The target is arsenate reductase (glutathione/glutaredoxin) from asterids.

Target sequence: MYILPVKELVQLFRVSVERKRIGKMARSITYITGSQLLSLKPRPNLAIVDVRDDERSYDGHIAGSVHYASDTFYEKIPNLIQAVSRKDTLVFHCALSQVRGPKCARRLVDYLSKTKEDVGIKKIMVLERGFNGWEASGRPVCRCTEIPCKGDSA

Starting binder sequence: QRLSPEQRRILNAAVDEVIRQARIIFPGEEQRRLRRRYIRELRDIRAAGEIDGLESLATIAADLEAQV

Predicted structure:
């Protein structure tokens, strides 16, 4: 079995993925940068949803984020909706935002498309590069154990 | 958006190579948490076996390449 170099493999699949991604994203999942999230965090109508599993307990977290681990995300969507009942914008992330973050965001979109209740959520976004990108860019990391996190380490 | 069996084998092999690179780039105990972040995401890509995972693999590989 010959293994292609990763860069060549990416090139071969990139065209196909971009075509499917355009069609798939017609339903309102937007990616944002850490800089954009930092500027949006002061807004009272935004919630950050951390879908990492055990990493939050030992890697820290983005201040003010709520934790809904990907392992049990689907079952806990009703709880999440109650917890963010006054929010119109949700930003999902996992460690690198490549699998768990986008997957959970899509599940919430699908769930809301089937519910008849108006829950007030207008935007569902994903933090590109996840917690890793946030930390690597020197942005602040909270290590509190409060539930919910209050957004500072007081 | 499932991959063919052959595409899946190619993806799995590519994921395994990027995992090997992550271990080389982050070899120390002090880097264990960072290394685990990459390996977890890469294992999730392999387990899903979806076309979206190919772009995700490219993104992770580029991020790792930037570490060198």
């Amino acid at each position: 079995m010959y293994i292609l170099p990763v860069k060549e493999l990416v090139q071969l699949f990139r065209v196909s993925v971009e075509r499917k991604r355009i069609g798939k994203m017609a339903r309102s999942i937007t990616y944002i940068t850490g800089s954009q999230l930092l500027s949006l965090k002061p807004r009272p109508n935004l919630a950050i949803v951390d879908v990492r599993d055990d990493e939050r307990s030992y890697d820290g977290h983005i201040a003010g984020s709520v934790h809904y681990a990907s392992d049990t995300f689907y079952e806990k969507i009703p709880n999440l909706i109650q917890a963010v009942s006054r929010k119109d914008t949700l930003v999902f992330h996992c460690a690198l935002s490549q699998v768990r973050g986008p997957k959970c965001a899509r599940r919430l979109v699908d769930y809301l498309s089937k519910t008849k209740e108006d829950v007030g959520i207008k935007k569902i976004m994903v933090l590109e590069r996840g917690f890793n990108g946030w930390e690597a860019s020197g942005r602040p990391v909270c290590r509190c154990t409060e539930i919910p996190c209050k957004g500072d380490s007081a | 958006q499932r991959l063919s069996p052959e595409q899946r084998r190619i993806l799995n092999a590519a994921v395994d190579e990027v995992i090997r690179q992550a271990r080389i780039i982050f070899p120390g105990e002090e880097q264990r948490r960072l290394r685990r972040r990459y390996i977890r995401e890469l294992r999730d890509i392999r387990a899903a076996g979806e076309i979206d995972g190919l772009e995700s693999l490219a993104t992770i590989a580029a991020d790792l390449e930037a570490q060198v």

Every structure here, and every effect on binding, is a computed prediction rather than a measurement.

True or false: changing the binder's Tyr38 to Phe boosts its predicted affinity? False; it goes down. Tyr38, in helix 2, rests against the target's Leu96 and hydrogen bonds to its Asn132. Phe keeps the Leu96 contact but lacks the hydroxyl for the bond, which probably explains the drop. The starting design remains the reference, the best design so far, on which each trial builds.

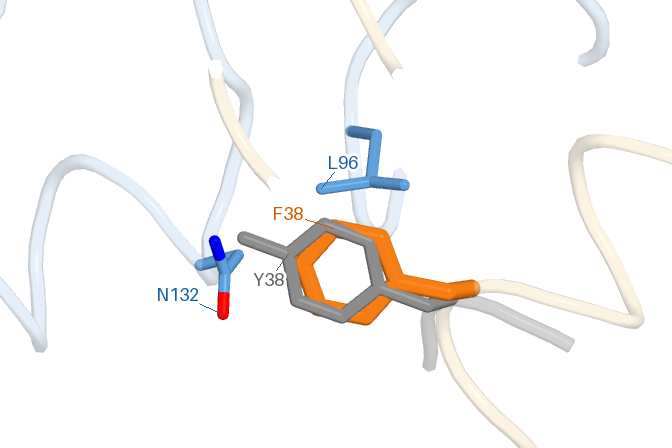
Binder Tyr38 to Phe beside target Leu96 and Asn132, with the old side chain gray, the new one orange and target residues blue. Each close-up shows one of several predicted models, with close polar atoms joined by dashes; the discussion ignores those that don't recur across predictions.

How does Ala58 to Arg stack up against the reference on predicted binding? Ahead of it. Ala58, in the binder's helix 3, only grazes the target's Val10, and Arg makes no lasting contact in this model, so the contacts do not explain the gain. Arg58 is carried forward.

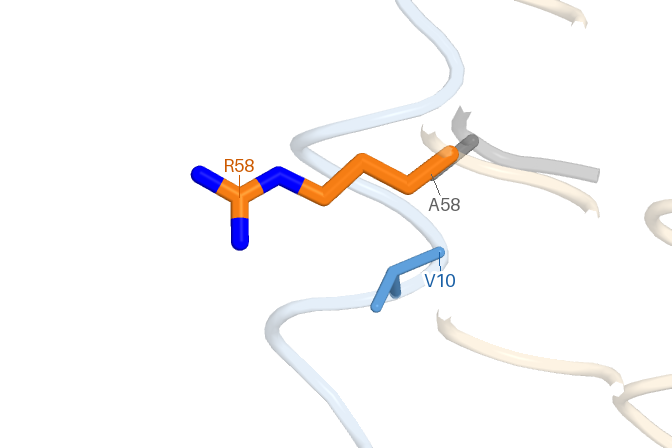
Binder Ala58 to Arg near target Val10.

Should we expect Gln21 to Val to leave binding intact, or alter it? Alter it, for the worse. From helix 1, the binder's Gln21 lies against the target's Ile3. The shorter, branched Val loses that contact, suggesting that reach matters here. The binder keeps Gln21.

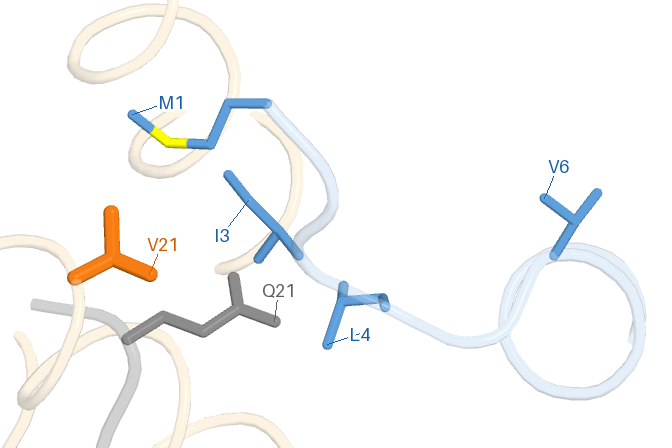
Binder Gln21 to Val near target Met1, Ile3, Leu4 and Val6.

Does a variant combining Arg37 to Phe, Ile51 to Leu and Glu55 to Lys hold the target more tightly? Seemingly not; its predicted grip loosens greatly, and it cannot be placed reliably on the target. The binder's Arg37, in helix 2, forms salt bridges with the target's Asp59 and Glu135 and a hydrogen bond with Asn132, none of which Phe can supply. Binder positions 51 and 55, in helix 3, only brush the target. Losing Arg37 is thus the likeliest cause, though the trial does not isolate it. All three changes are dropped.

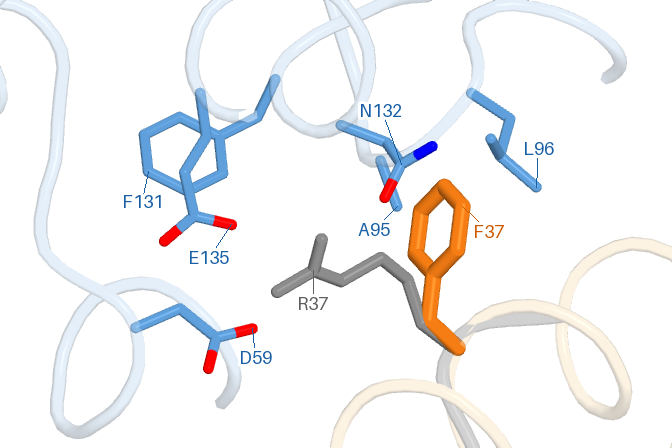
Binder Arg37 to Phe, overlaid on the earlier pose, near target Asp59, Asn132 and Glu135.

Is predicted binding enhanced by Glu41 to Leu? No, it is greatly diminished, and no dependable pose emerges. The binder's Glu41, in helix 2, hydrogen bonds to the backbone of the target loop from Leu96 to Val99. A carboxylate suits backbone NH groups, whereas Leu offers them no partner. Glu41 stays.

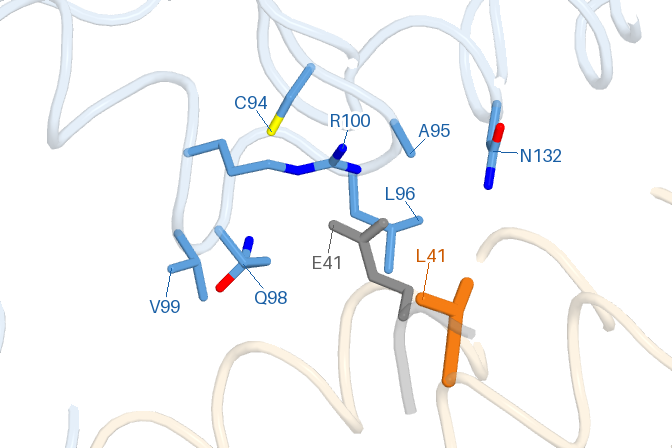
Binder Glu41 to Leu near target Leu96, Gln98, Val99 and Arg100.

True or false: Gln67 to Arg raises the modelled affinity? True; it goes up. Near the end of the binder's helix 3, Gln67 has no stable contact, while the longer Arg just reaches the target's Asn132 and Ala136. Elsewhere, the binder's Arg33 gains a salt bridge with target Asp59, though it also nears the like-charged Arg143, and binder Arg37 settles against target Leu96. The benefit may therefore be partly indirect. Arg67 joins Arg58 in the reference.

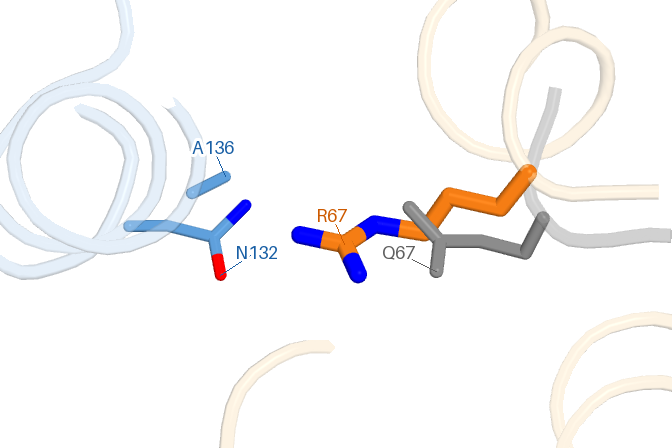
Binder Gln67 to Arg beside target Asn132 and Ala136.

Where does Glu41 to Gln stand against the reference on predicted binding? Far behind it, with no trustworthy pose. In the reference, the binder's Glu41 bonds to the target's loop backbone and forms a salt bridge with its Arg100. Gln has nearly the same shape and can still hydrogen bond, but it is neutral. Together with the Leu result, this suggests that the site needs the charged carboxylate, which is retained.

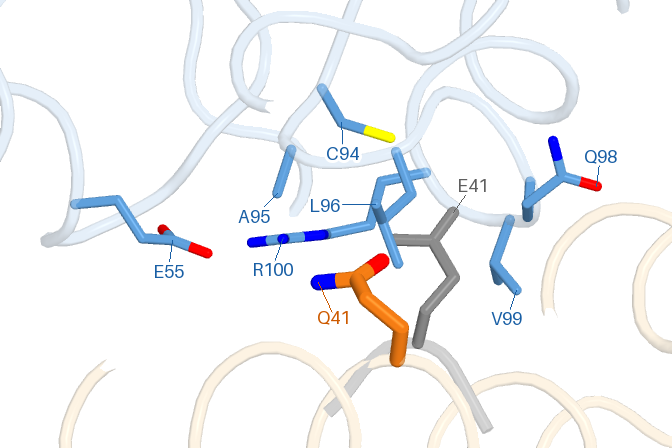
Binder Glu41 to Gln near target Leu96, Gln98, Val99 and Arg100.

Should we expect Ala48 to Asp to preserve binding, or shift it? Preserve it, roughly. Ala48, in the binder's helix 2, makes no regular contact, whereas Asp meets the target's Val99 and forms a salt bridge with its Lys103. Meanwhile, binder Arg37 loses its packing against target Leu96 and Phe131, which may offset the gain. The reference is unchanged.

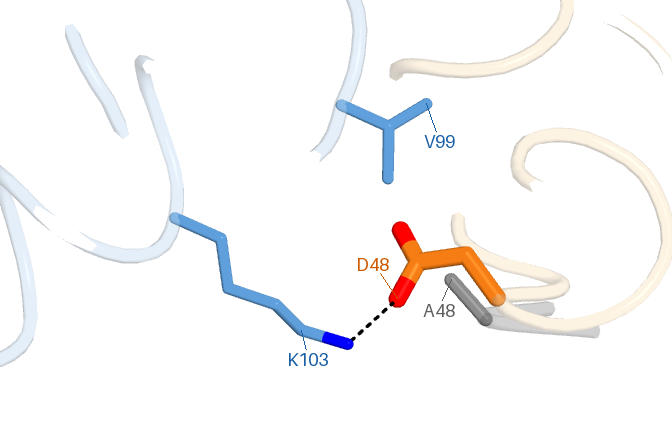
Binder Ala48 to Asp beside target Val99 and Lys103.

Does the binder hold on more tightly with Ala14 to Gly, Val18 to Leu and Ala48 to Asp together? Seemingly yes; its predicted grip tightens. In helix 1, Val18 only skims the target's Val6, while the longer Leu packs against its Phe13. Gly14 lightly touches that ring, where Ala had no settled contact, although the binder's Ile10 and Leu54 leave it. Asp48 again pairs with target Lys103. Since Asp48 alone made little difference, the helix 1 changes probably contribute, but their shares cannot be separated. All three enter the reference.

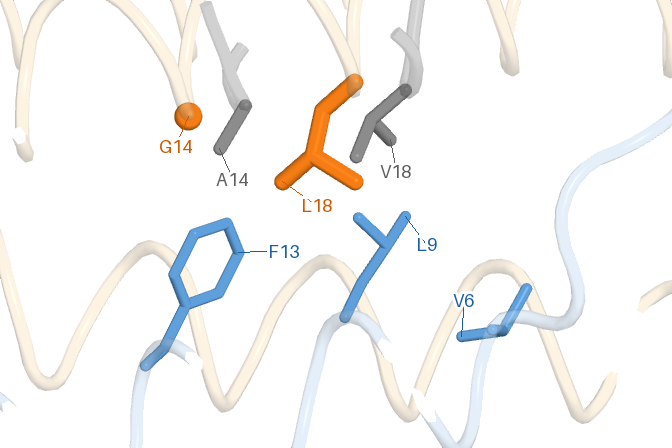
Binder Val18 to Leu and Ala14 to Gly near target Val6, Leu9 and Phe13.

Is computed binding enhanced by combining Glu17 to Asp, Ile45 to Leu and Ile60 to Lys? No, it is sharply diminished, and the pose becomes uncertain. The binder's Glu17 lies against target Leu4 and Leu9, its Ile45 against Val99, and its Ile60 against Gln98. The changes shorten the first side chain, reshape the second and put a charge on the third. Any of these could spoil the packing, and none is kept.

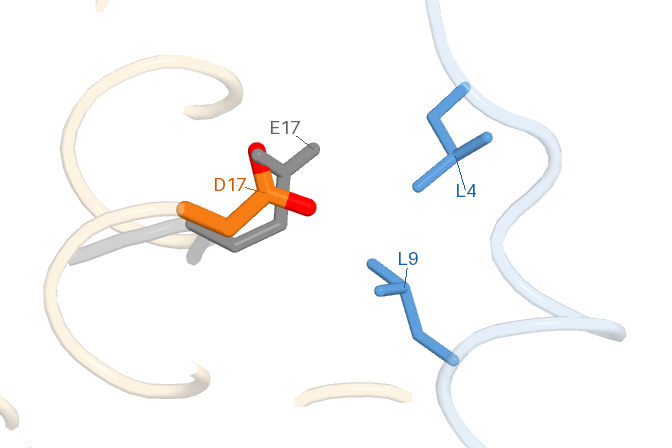
Binder Glu17 to Asp, overlaid on the earlier pose, near target Leu4 and Leu9.

True or false: Ile10 to Arg lifts the predicted affinity? False; it stays about level. Ile10, in the binder's helix 1, rests on the target's Ser16, while Arg makes only glancing contact with its Arg14. Accepting so different a side chain suggests that this position contributes little. Without a gain, Ile10 stays.

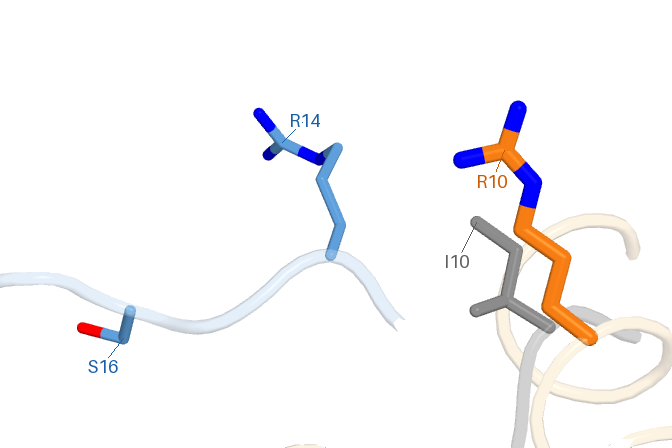
Binder Ile10 to Arg near target Arg14 and Ser16.

How does Leu54 to Thr compare with the reference on modelled binding? It falls behind. Leu54, in the binder's helix 3, packs against the target's Val17. Thr contacts target Phe13 instead, and the binder's Leu18 loses its hold on that ring. A smaller, more polar side chain probably covers this hydrophobic patch less well, so Leu54 is retained.

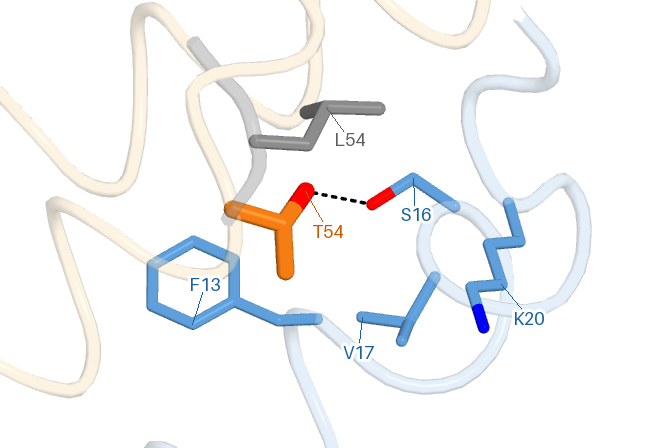
Binder Leu54 to Thr near target Phe13, Ser16, Val17 and Lys20.

Should we expect Ser56 to Glu to leave binding as it is, or alter it? Alter it, much for the worse. The binder's Ser56, in helix 3, hydrogen bonds to the target's Gln98. Glu still lies against Gln98 but loses the bond, and packing shifts elsewhere in the interface. A small hydroxyl side chain seems to fit beside this loop better than a long, charged one. Ser56 remains.

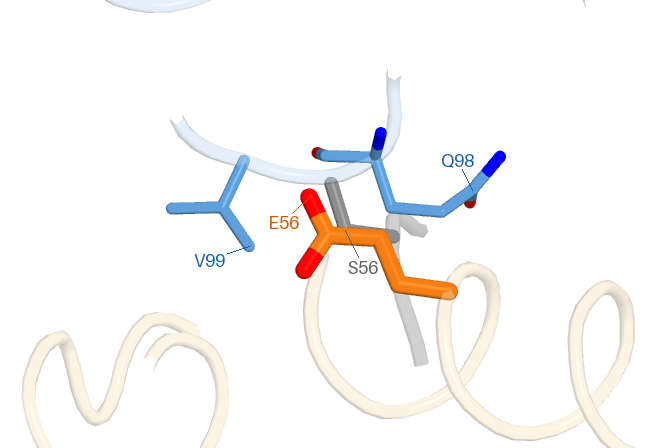
Binder Ser56 to Glu beside target Gln98 and Val99.

Does Ala62 to Leu give a tighter hold on the target? Seemingly not; the predicted grip stays similar. From the binder's helix 3, Ala62 grazes target Val6 and Val10, and Leu grazes only Val6. The added bulk makes no close contact, and some of the binder's helix 1 contacts disappear. Ala62 is kept.

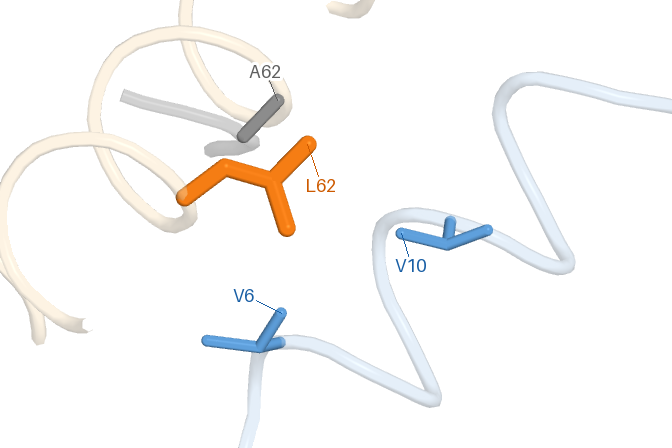
Binder Ala62 to Leu near target Val6 and Val10.

Is predicted binding enhanced when Glu41 to Leu, Leu57 to Phe and Ala62 to Leu come together? No, it is severely diminished, leaving no reliable pose. The binder's Leu41 was very damaging alone in an earlier trial, and removing the carboxylate from the target's loop could be explanation enough. Leu62 alone was tolerated. The effect of Phe57, which replaces a binder Leu lying against target Phe13, cannot be told apart. The reference stands.

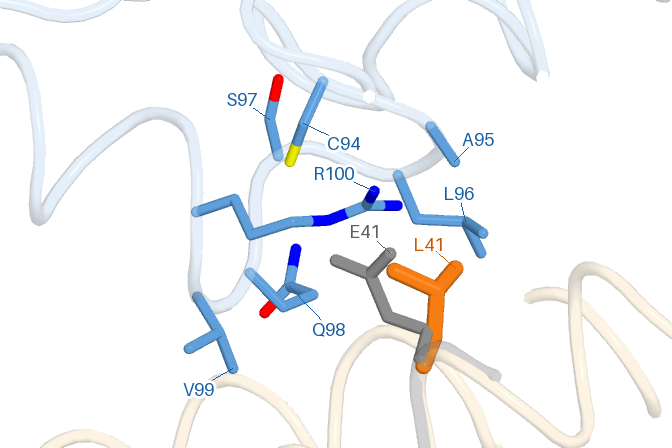
Binder Glu41 to Leu, overlaid on the earlier pose, near the target loop from Cys94 to Arg100.

True or false: Gln7 to Glu increases the computed affinity? False; it stays about the same. Gln7, early in the binder's helix 1, has no consistent contact, while Glu forms a salt bridge with the target's Arg19. Charge pairs at the edge of an interface compete with water, which may be why this one adds so little. The change is not adopted.

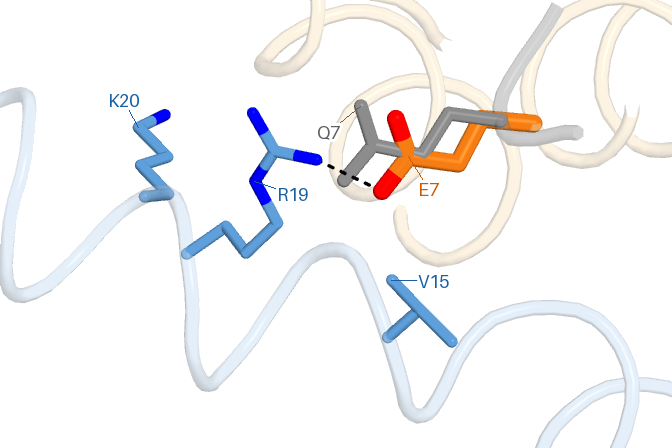
Binder Gln7 to Glu near target Val15, Arg19 and Lys20.

How does Leu57 to Arg stack up against the reference on predicted binding? Far behind it, and its position on the target is uncertain. The binder's Leu57, in helix 3, packs against the target's Phe13. Arg probably forces a long, charged side chain into a snug hydrophobic contact. Leu57 stays.

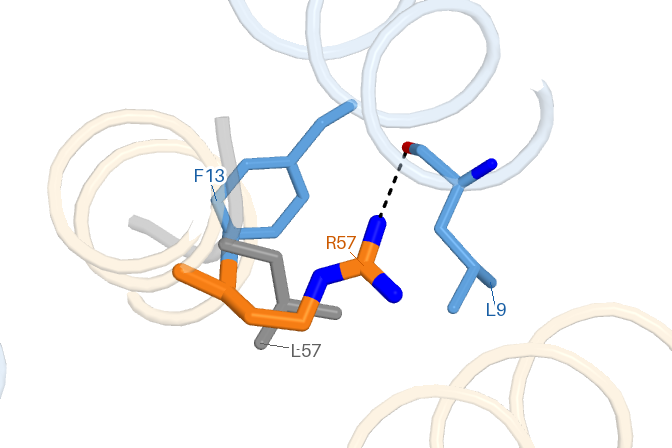
Binder Leu57 to Arg near target Leu9 and Phe13.

The best design overall carries Ala14 to Gly, Val18 to Leu, Ala48 to Asp, Ala58 to Arg and Gln67 to Arg. It is predicted to bind far better than the starting design, with a confidently modelled interface.

Final binder sequence: QRLSPEQRRILNAGVDELIRQARIIFPGEEQRRLRRRYIRELRDIRADGEIDGLESLRTIAADLEARV

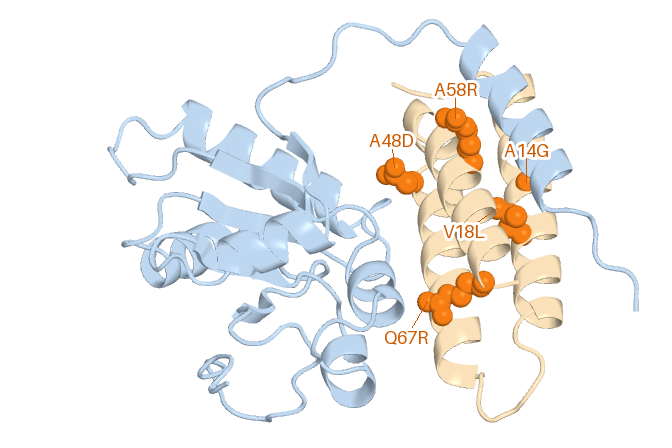
The final complex, with the target pale blue, the binder pale orange and side chains that differ from the start as orange spheres.

The predictions favor, above all, precise polar partners for the target's loop from Leu96 to Arg100: the binder's Glu41 for the backbone and Arg100, and its small Ser56 for Gln98. Nearby, they favor binder Tyr38, whose hydroxyl reaches target Asn132, and probably Arg37, which pairs with target Asp59 and Glu135, though it was never changed alone.

On the target's hydrophobic patch around Phe13 and Val17, they favor Leu at binder positions 54 and 57, and perhaps at 18, along with Gln21 reaching toward the target's N-terminus. Arg is also favored at binder positions 58 and 67, for less certain reasons. In the final model, the first lies against target Phe13 and Arg14, despite the latter's like charge, and the second hydrogen bonds to target Asn132.

Extra salt bridges from binder positions 7 or 48, or extra bulk at 62, bring little predicted benefit alone. The changes to avoid are those that remove the binder's charge at 41 or its hydroxyl at 38, shorten 21, put a long acidic side chain at 56, or replace the leucines at 54 and 57 with polar or charged residues.